Side-chain swaps in a minibinder against a Corynebacterium mobilisation domain protein

The target was a bacterial mobilisation domain-containing protein from Corynebacterium, possibly a single domain of it.

Target sequence: MQLEGPVKKRLTLRLDSEQWNVVSEVAKRVNLTPAEVMRGAIHTLSDRLPRGWSERINDPPESFQNDVRRLWKEINQIGVNINQLTRLAHRSNDAELKEIMSQTEAALRGLRREVTAVVNHHC

Starting 69-residue binder: SVLFRILSLMPKVQNIQIRMVEEGAPKSDLREVKDALVTLVKTYTQPGTDAERNAKLDGVEAVVKKFEQ

Structure prediction before any mutation:
């Protein structure tokens, strides 16, 4: 459920234990609260860096900051394209393309974790 | 690095696939682009030396250059 408004909206979520473990482990690695991690994950729907990462990136060299921004932009574009290709594959009854997109989505989750680990290592 | 190459090539191959499906490209061209997508995913997920992985990505890059417009 999404709410619109001028400043801030509240969303309450229940997480299962696997979901909580993922959020908590990421939060530990990036030295953020679980809430900040969740807000950062939402930015995977855009080409902008998650909140809080900009402050951590600003301490490293400029080339590192640019690399992280580029990686995140590419990851987001891949996600958008997965959604479009999945719809096209469904419409055309292309089971092979659907499977390729499913595998790409799984790899994308791994890539997001890998980029997060790189940020943690340098910050 | 291999990761940067994969992330740079993936959106390009995906965009080519989208365009080709919408335009009704020949099945042989669609097969070639699908194989490039599979190669990208496998290069990320499967073990291999950097030399082996870069060789696979060179092949994907050739597909991109062939069909990019």
């Amino acid at each position: 459920m999404q709410l619109e408004g001028p400043v801030k909206k509240r969303l309450t979520l229940r997480l299962d234990s696997e979901q909580w473990n993922v959020v908590s482990e990421v939060a530990k690695r990036v030295n953020l609260t679980p809430a900040e991690v969740m807000r950062g994950a939402i930015h995977t729907l855009s080409d902008r860096l998650p909140r809080g990462w900009s402050e951590r990136i600003n301490d490293p060299p400029e080339s590192f900051q640019n690399d992280v921004r580029r990686l995140w932009k590419e990851i987001n574009q891949i996600g958008v394209n997965i959604n479009q290709l999945t719809r096209l594959a469904h419409r055309s009854n292309d089971a092979e393309l659907k499977e390729i997109m499913s595998q790409t989505e799984a790899a994308l989750r791994g890539l997001r974790r890998e980029v997060t680990a790189v940020v943690n290592h340098h910050c | 690095s291999v990761l940067f190459r994969i992330l740079s090539l993936m959106p390009k191959v995906q965009n080519i696939q989208i365009r080709m499906v919408e335009e009704g490209a020949p099945k042989s061209d669609l097969r070639e682009v699908k194989d490039a997508l599979v190669t990208l995913v496998k290069t990320y997920t499967q073990p291999g030396t950097d030399a082996e992985r870069n060789a696979k990505l060179d092949g994907v890059e050739a597909v991109v250059k062939k069909f990019e417009q």

The site was a mostly helical surface, with hydrophobic L71, I78, L85, L88, I100 and L111 among polar residues such as E74, N81, D94, E96 and E114. Residues numbered above 60 in this text are the target's, and the rest are the binder's. Binder helix 1 ran along the stretch from D67 to L88, while helix 2 faced D94 to E114.

All structures and binding changes were predicted computationally, and none was measured in the lab. Each mutant was compared with the parent sequence, meaning the best design up to that point.

Q17L+R31Q+Y44L was predicted to weaken binding. Y44 had hydrogen-bonded to target E114 and the L111 backbone, whereas leucine, lacking a hydroxyl, only rested against E114. Q31 gave up the salt bridge to E96, and residue 17 moved from L85 to T104. The binder docked differently, making the swaps hard to judge separately.

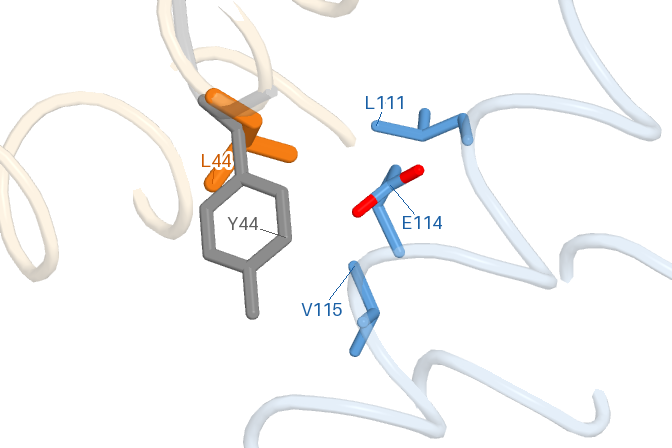
Y44L near target L111, E114 and V115, with the old binder laid onto the new pose, the old side chain gray, the new one orange and target residues blue. In every panel, a dashed line is a polar contact in that particular model; a bond that most other predictions lack is treated as absent in the text.

Predicted affinity decreased sharply with P11Y+Q14E. Y11 kept the contact with target Q77 but lost I78. E14 still hydrogen-bonded to N81 but no longer to the I78 backbone, plausibly because glutamate lacks the amide hydrogens that glutamine can donate to a carbonyl.

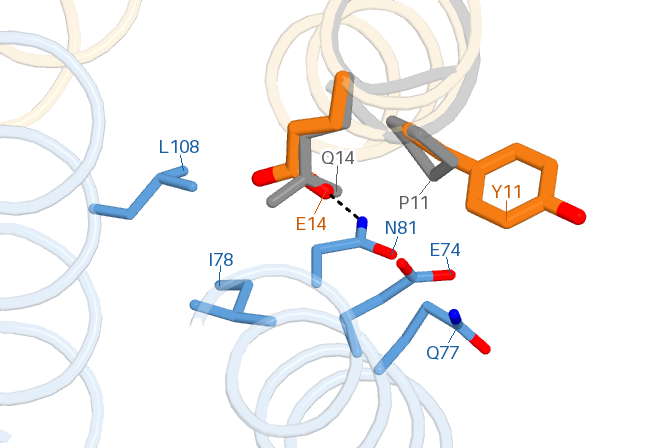
P11Y and Q14E near target Q77, I78 and N81, with the old binder overlaid on the new pose.

R31Y+L37R was predicted to be very harmful. No reliable docking emerged, so the new contacts were unknown. The swaps removed the charge that had paired with target E96 and put a charge where L37 had lain against hydrophobic I100.

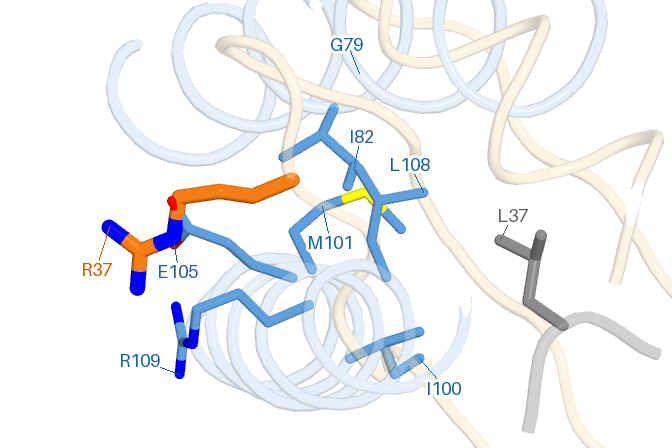
L37R near target I100 and M101, with the mutant overlaid on the parent's pose.

The L7A+V38N mutant was predicted to bind worse. L7 had reached both target L71 and L111, but the short alanine met only R70 and L71. Polar N38 left I100 and merely grazed A107. The binder adopted another pose, perhaps because both helices had lost hydrophobic support.

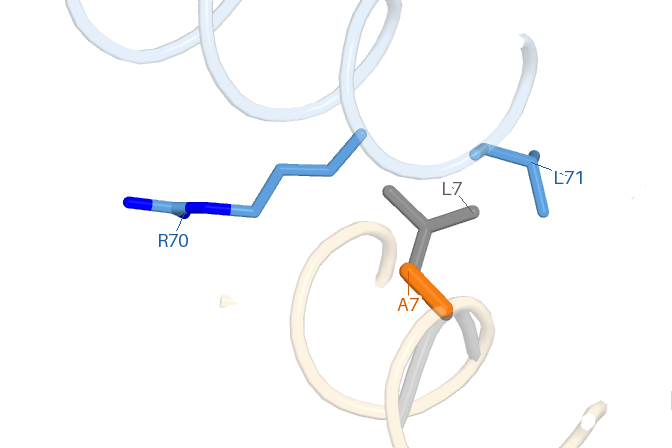
L7A beside target R70 and L71, with the old binder overlaid on the new pose.

L3K+K34D was predicted to diminish binding greatly. The complex could not be modelled with confidence. L3 had touched target L111, and K34 had formed salt bridges with D94 and E96. A charge against leucine and an acid facing acids were both plausible causes.

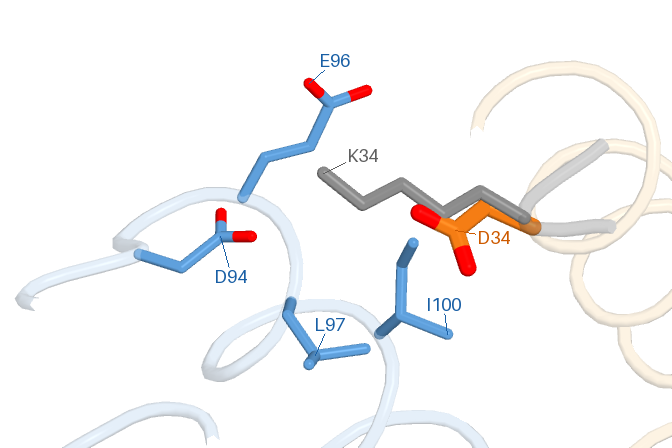
K34D with target D94, E96, L97 and I100.

L7Y+V21M+V41E left predicted affinity essentially unchanged, and the parent sequence was retained. Y7 kept target L71 but lost L111, while the longer M21 reached beyond L88 to L97 and M101. E41 moved from Q103 and T104 to A107, G110 and L111. Gains and losses may have cancelled as the pose shifted.

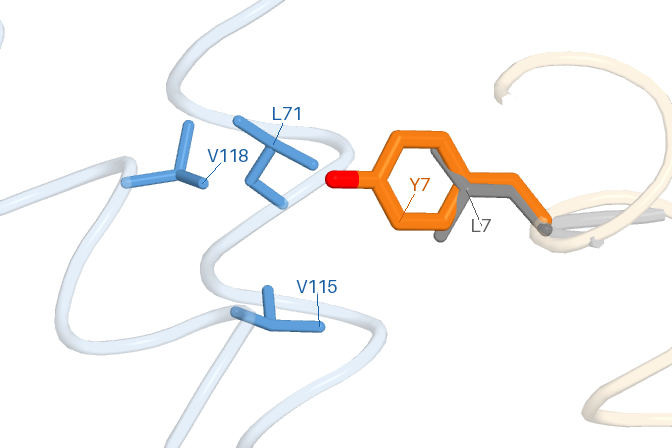
L7Y near target L71, V115 and V118, with the old binder overlaid on the new pose.

L7M+N15T+V41W was predicted to be harmful. M7 added contacts with target E74 and I78, but the shorter T15 lost the hydrogen bond to N81. Bulky W41 found no partners beyond those of valine and may have displaced its helix, since L37 left I100 and Y44 lost its bond to the L111 backbone.

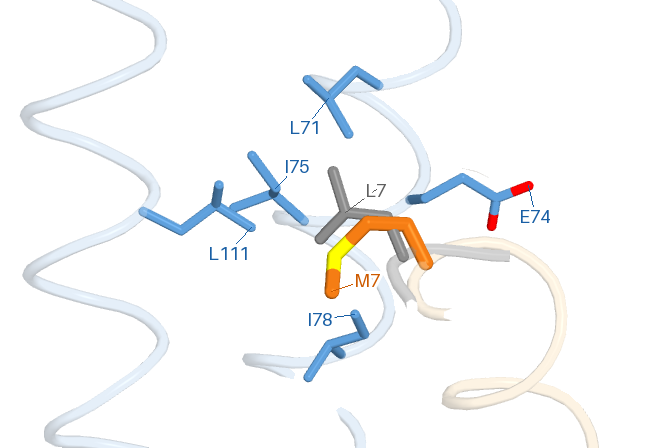
L7M among target L71, E74, I75, I78 and L111.

Predicted affinity increased markedly with P11L+R31Q+Q46G, which became the parent sequence. L11 kept proline's contacts with target Q77 and I78 and added E74, while L7 gained I78. Leucine also restores the backbone hydrogen bond that proline denies a helix. Q31 replaced the E96 salt bridge with a hydrogen bond, and loop residue 46 had no stable target contact before or after. P11L seemed the likeliest contributor, although it was not tested alone.

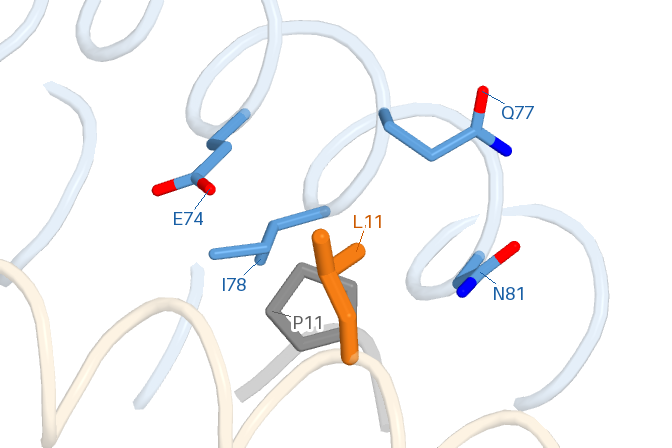
P11L against target E74, Q77, I78 and N81.

Q17L+A51E was predicted to strengthen binding, and both swaps were carried into the parent sequence. Residue 17 still lay against target L85, now pairing one leucine with another, and binder E22 gained contact with L88. Residue 51, in helix 3, made no lasting target contact in either form. The better hydrophobic match may have helped, though Q17L had also appeared in the first mutant, with different accompanying swaps and a different pose.

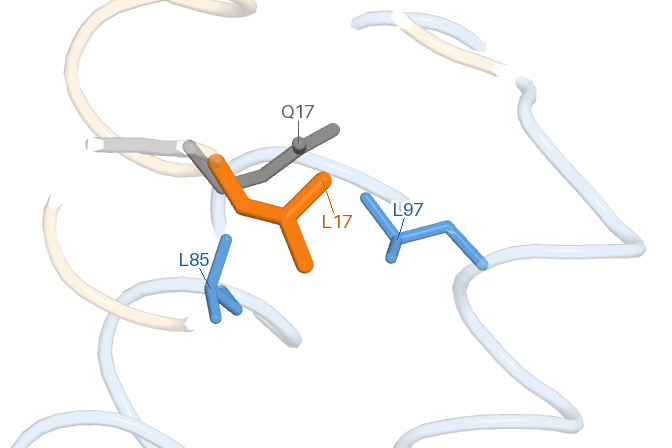
Q17L beside target L85 and L97.

L17V+E22D+Q31E was predicted to diminish binding. V17 kept target L85 and added L97, but the shorter D22 lost the hydrogen bond to Q84 and only brushed L88. E31 no longer bonded to E96, as might be expected of neighboring acids.

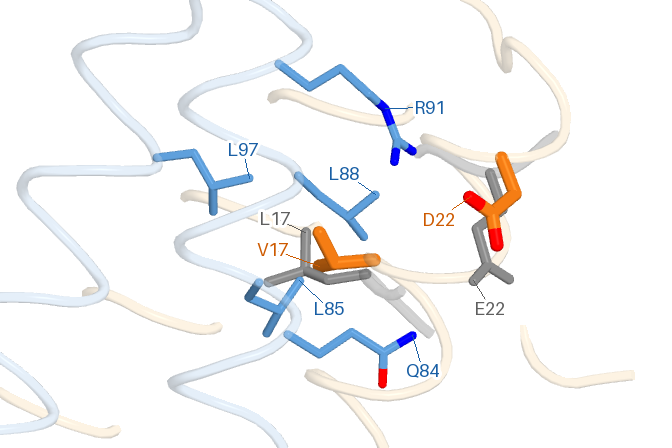
L17V and E22D near target Q84, L85, L88, R91 and L97.

The M10W+V41Y mutant was predicted to bind much worse. W10 extended from target I78 to T104 and L108, and Y41 traded T104 for Q103 and A107. However, L3 lost L111, and L7 and L11 lost E74, suggesting that the large rings had pushed helix 1 out of its close fit.

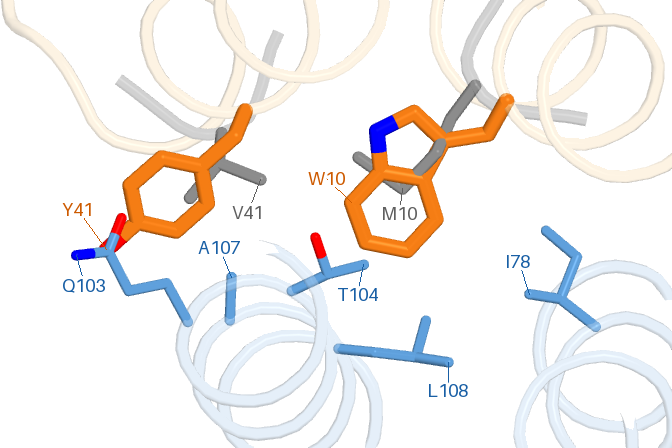
M10W and V41Y with target I78, Q103, T104, A107 and L108.

A large decrease in predicted affinity followed M10A+N15G+Y44L. A10 no longer reached target I78, G15 had no side chain to bond with N81, and L44 again lacked tyrosine's hydrogen bonds. The pose shifted, drawing L7 and L11 off I78 as well.

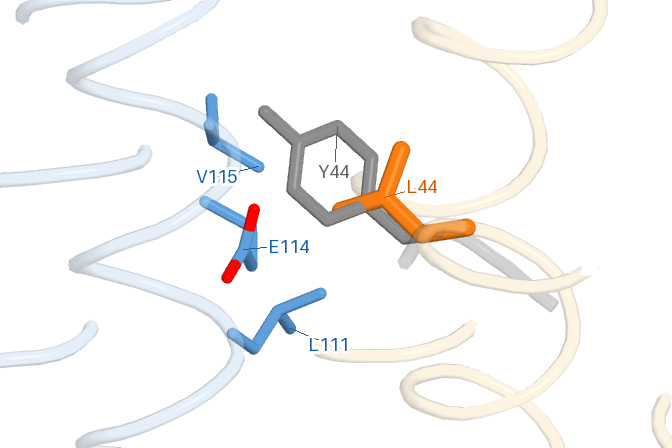
Y44L near target L111, E114 and V115, with the old binder overlaid on the new pose.

L7R+V21F+Y44T was predicted to weaken binding substantially. R7 formed a salt bridge with target E74, but sat near the positive R70 and abandoned I78 and L111. F21 moved from L88 to L85, A89, L97 and M101 as the binder shifted. T44 touched L111 without making tyrosine's hydrogen bonds. The new contacts apparently failed to offset these losses.

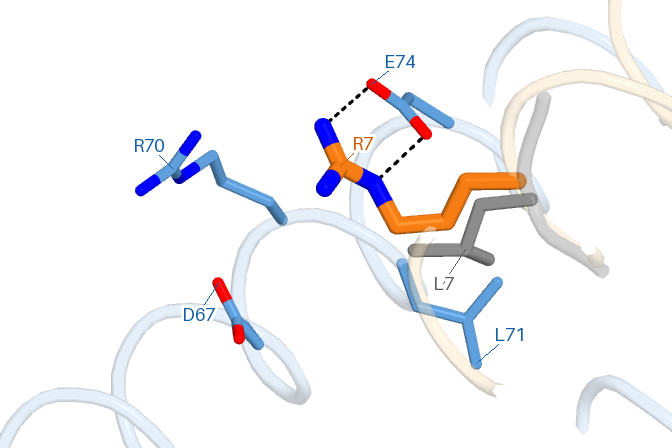
L7R near target D67, R70, L71 and E74, with the old binder overlaid on the new pose.

For L7F+L11Y, predicted affinity decreased steeply. F7 touched target L71 and E74 instead of spanning I78 and L111, and Y11 again met only Q77. Q14 also lost its bond to the I78 backbone. The rigid rings seemed to fit around I78 less well than the leucines had.

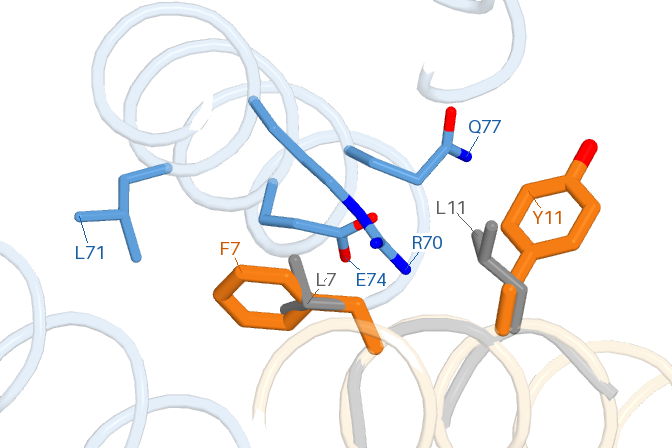
L7F and L11Y near target R70, L71, E74 and Q77, with the old binder overlaid on the new pose.

Q14N+I18K was predicted to be highly harmful. Asparagine kept the amide but, one carbon shorter, bonded to neither target N81 nor the I78 backbone, suggesting that reach mattered. K18 gained a hydrogen bond to Q84 but lost N81 and brought a charge close to hydrophobic L85.

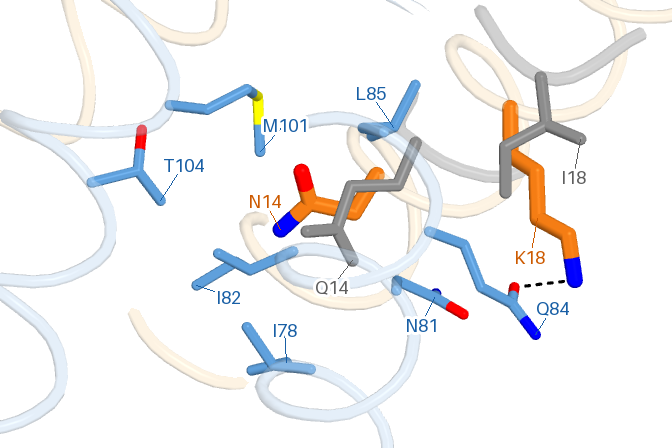
Q14N and I18K among target I78, N81, Q84 and L85.

The I18Q+K34L+V41A mutant was predicted to bind far worse. It gave no dependable pose from which to read contacts. The swaps put a polar group where I18 had met target L85, removed the charge facing D94 and E96, and shortened the side chain on T104. Any of these could have contributed.

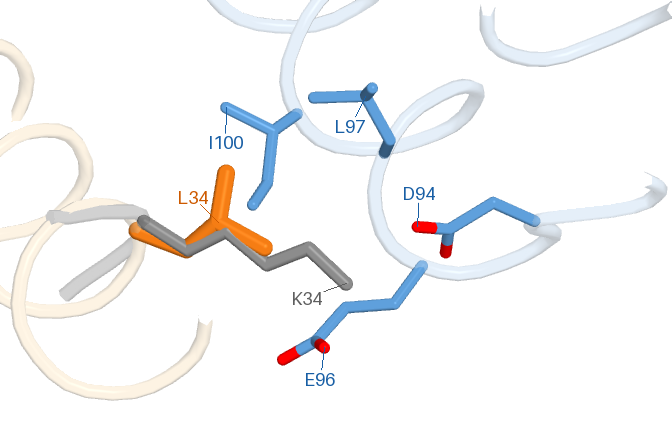
K34L near target D94, E96, L97 and I100, with the mutant overlaid on the parent's pose.

Predicted affinity decreased with Q14L+L17I. L14 touched target N81 and M101 but could not make glutamine's hydrogen bonds, while I17 kept the L85 contact. L7 and L11 also lost E74. The missing amide seemed the likelier cause.

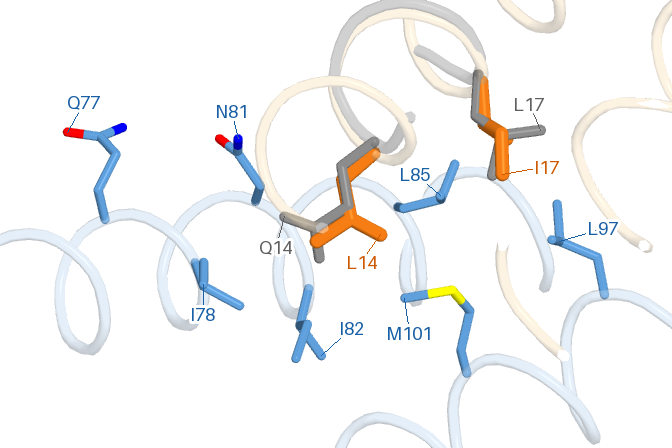
Q14L and L17I near target I78, N81, L85 and M101.

The best design overall was the starting binder with P11L+Q17L+R31Q+Q46G+A51E. It had a confidently modelled interface and was predicted to bind far better than the start.

Final sequence: SVLFRILSLMLKVQNILIRMVEEGAPKSDLQEVKDALVTLVKTYTGPGTDEERNAKLDGVEAVVKKFEQ

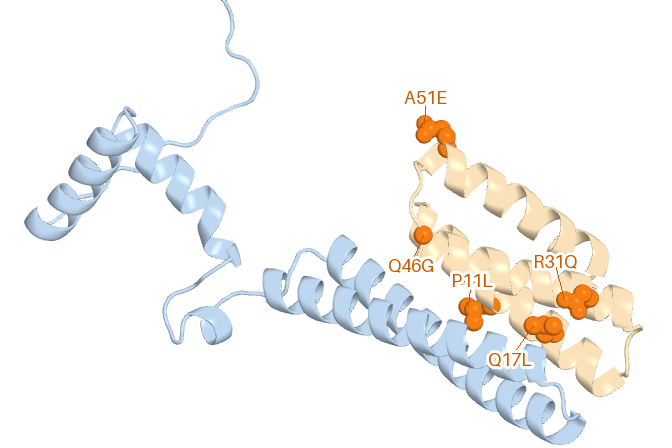
The final complex, with the target pale blue, the binder pale orange and the side chains that differ from the start as orange spheres.

Because swaps always came in groups, the preferences at individual positions remained inferences. On helix 1, the predictions favored medium-sized hydrophobic side chains: L3 on target L111, L7, M10 and L11 around I78, L17 and I18 on L85, and V21 on L88. Among these, they favored polar groups with enough reach, namely Q14 for N81 and the I78 backbone, N15 for N81, and E22 for Q84. Every mutant that replaced Q14 lost the backbone bond and was predicted to bind worse.

On helix 2, the predictions favored lysine at 34 facing target D94 and E96, with neutral glutamine sufficient at 31. They also favored L37 and V38 on I100, a compact valine at 41 on T104, and tyrosine at 44 bonding to E114 and the L111 backbone. They generally disfavored shortened hydrogen-bonding side chains, acids at 31 or 34, positive charges against hydrophobic residues, and aromatic rings at 10, 11 or 41. Tyrosine at 7, methionine at 21 and glutamate at 41 were tolerated together in a shifted pose, but offered no predicted gain.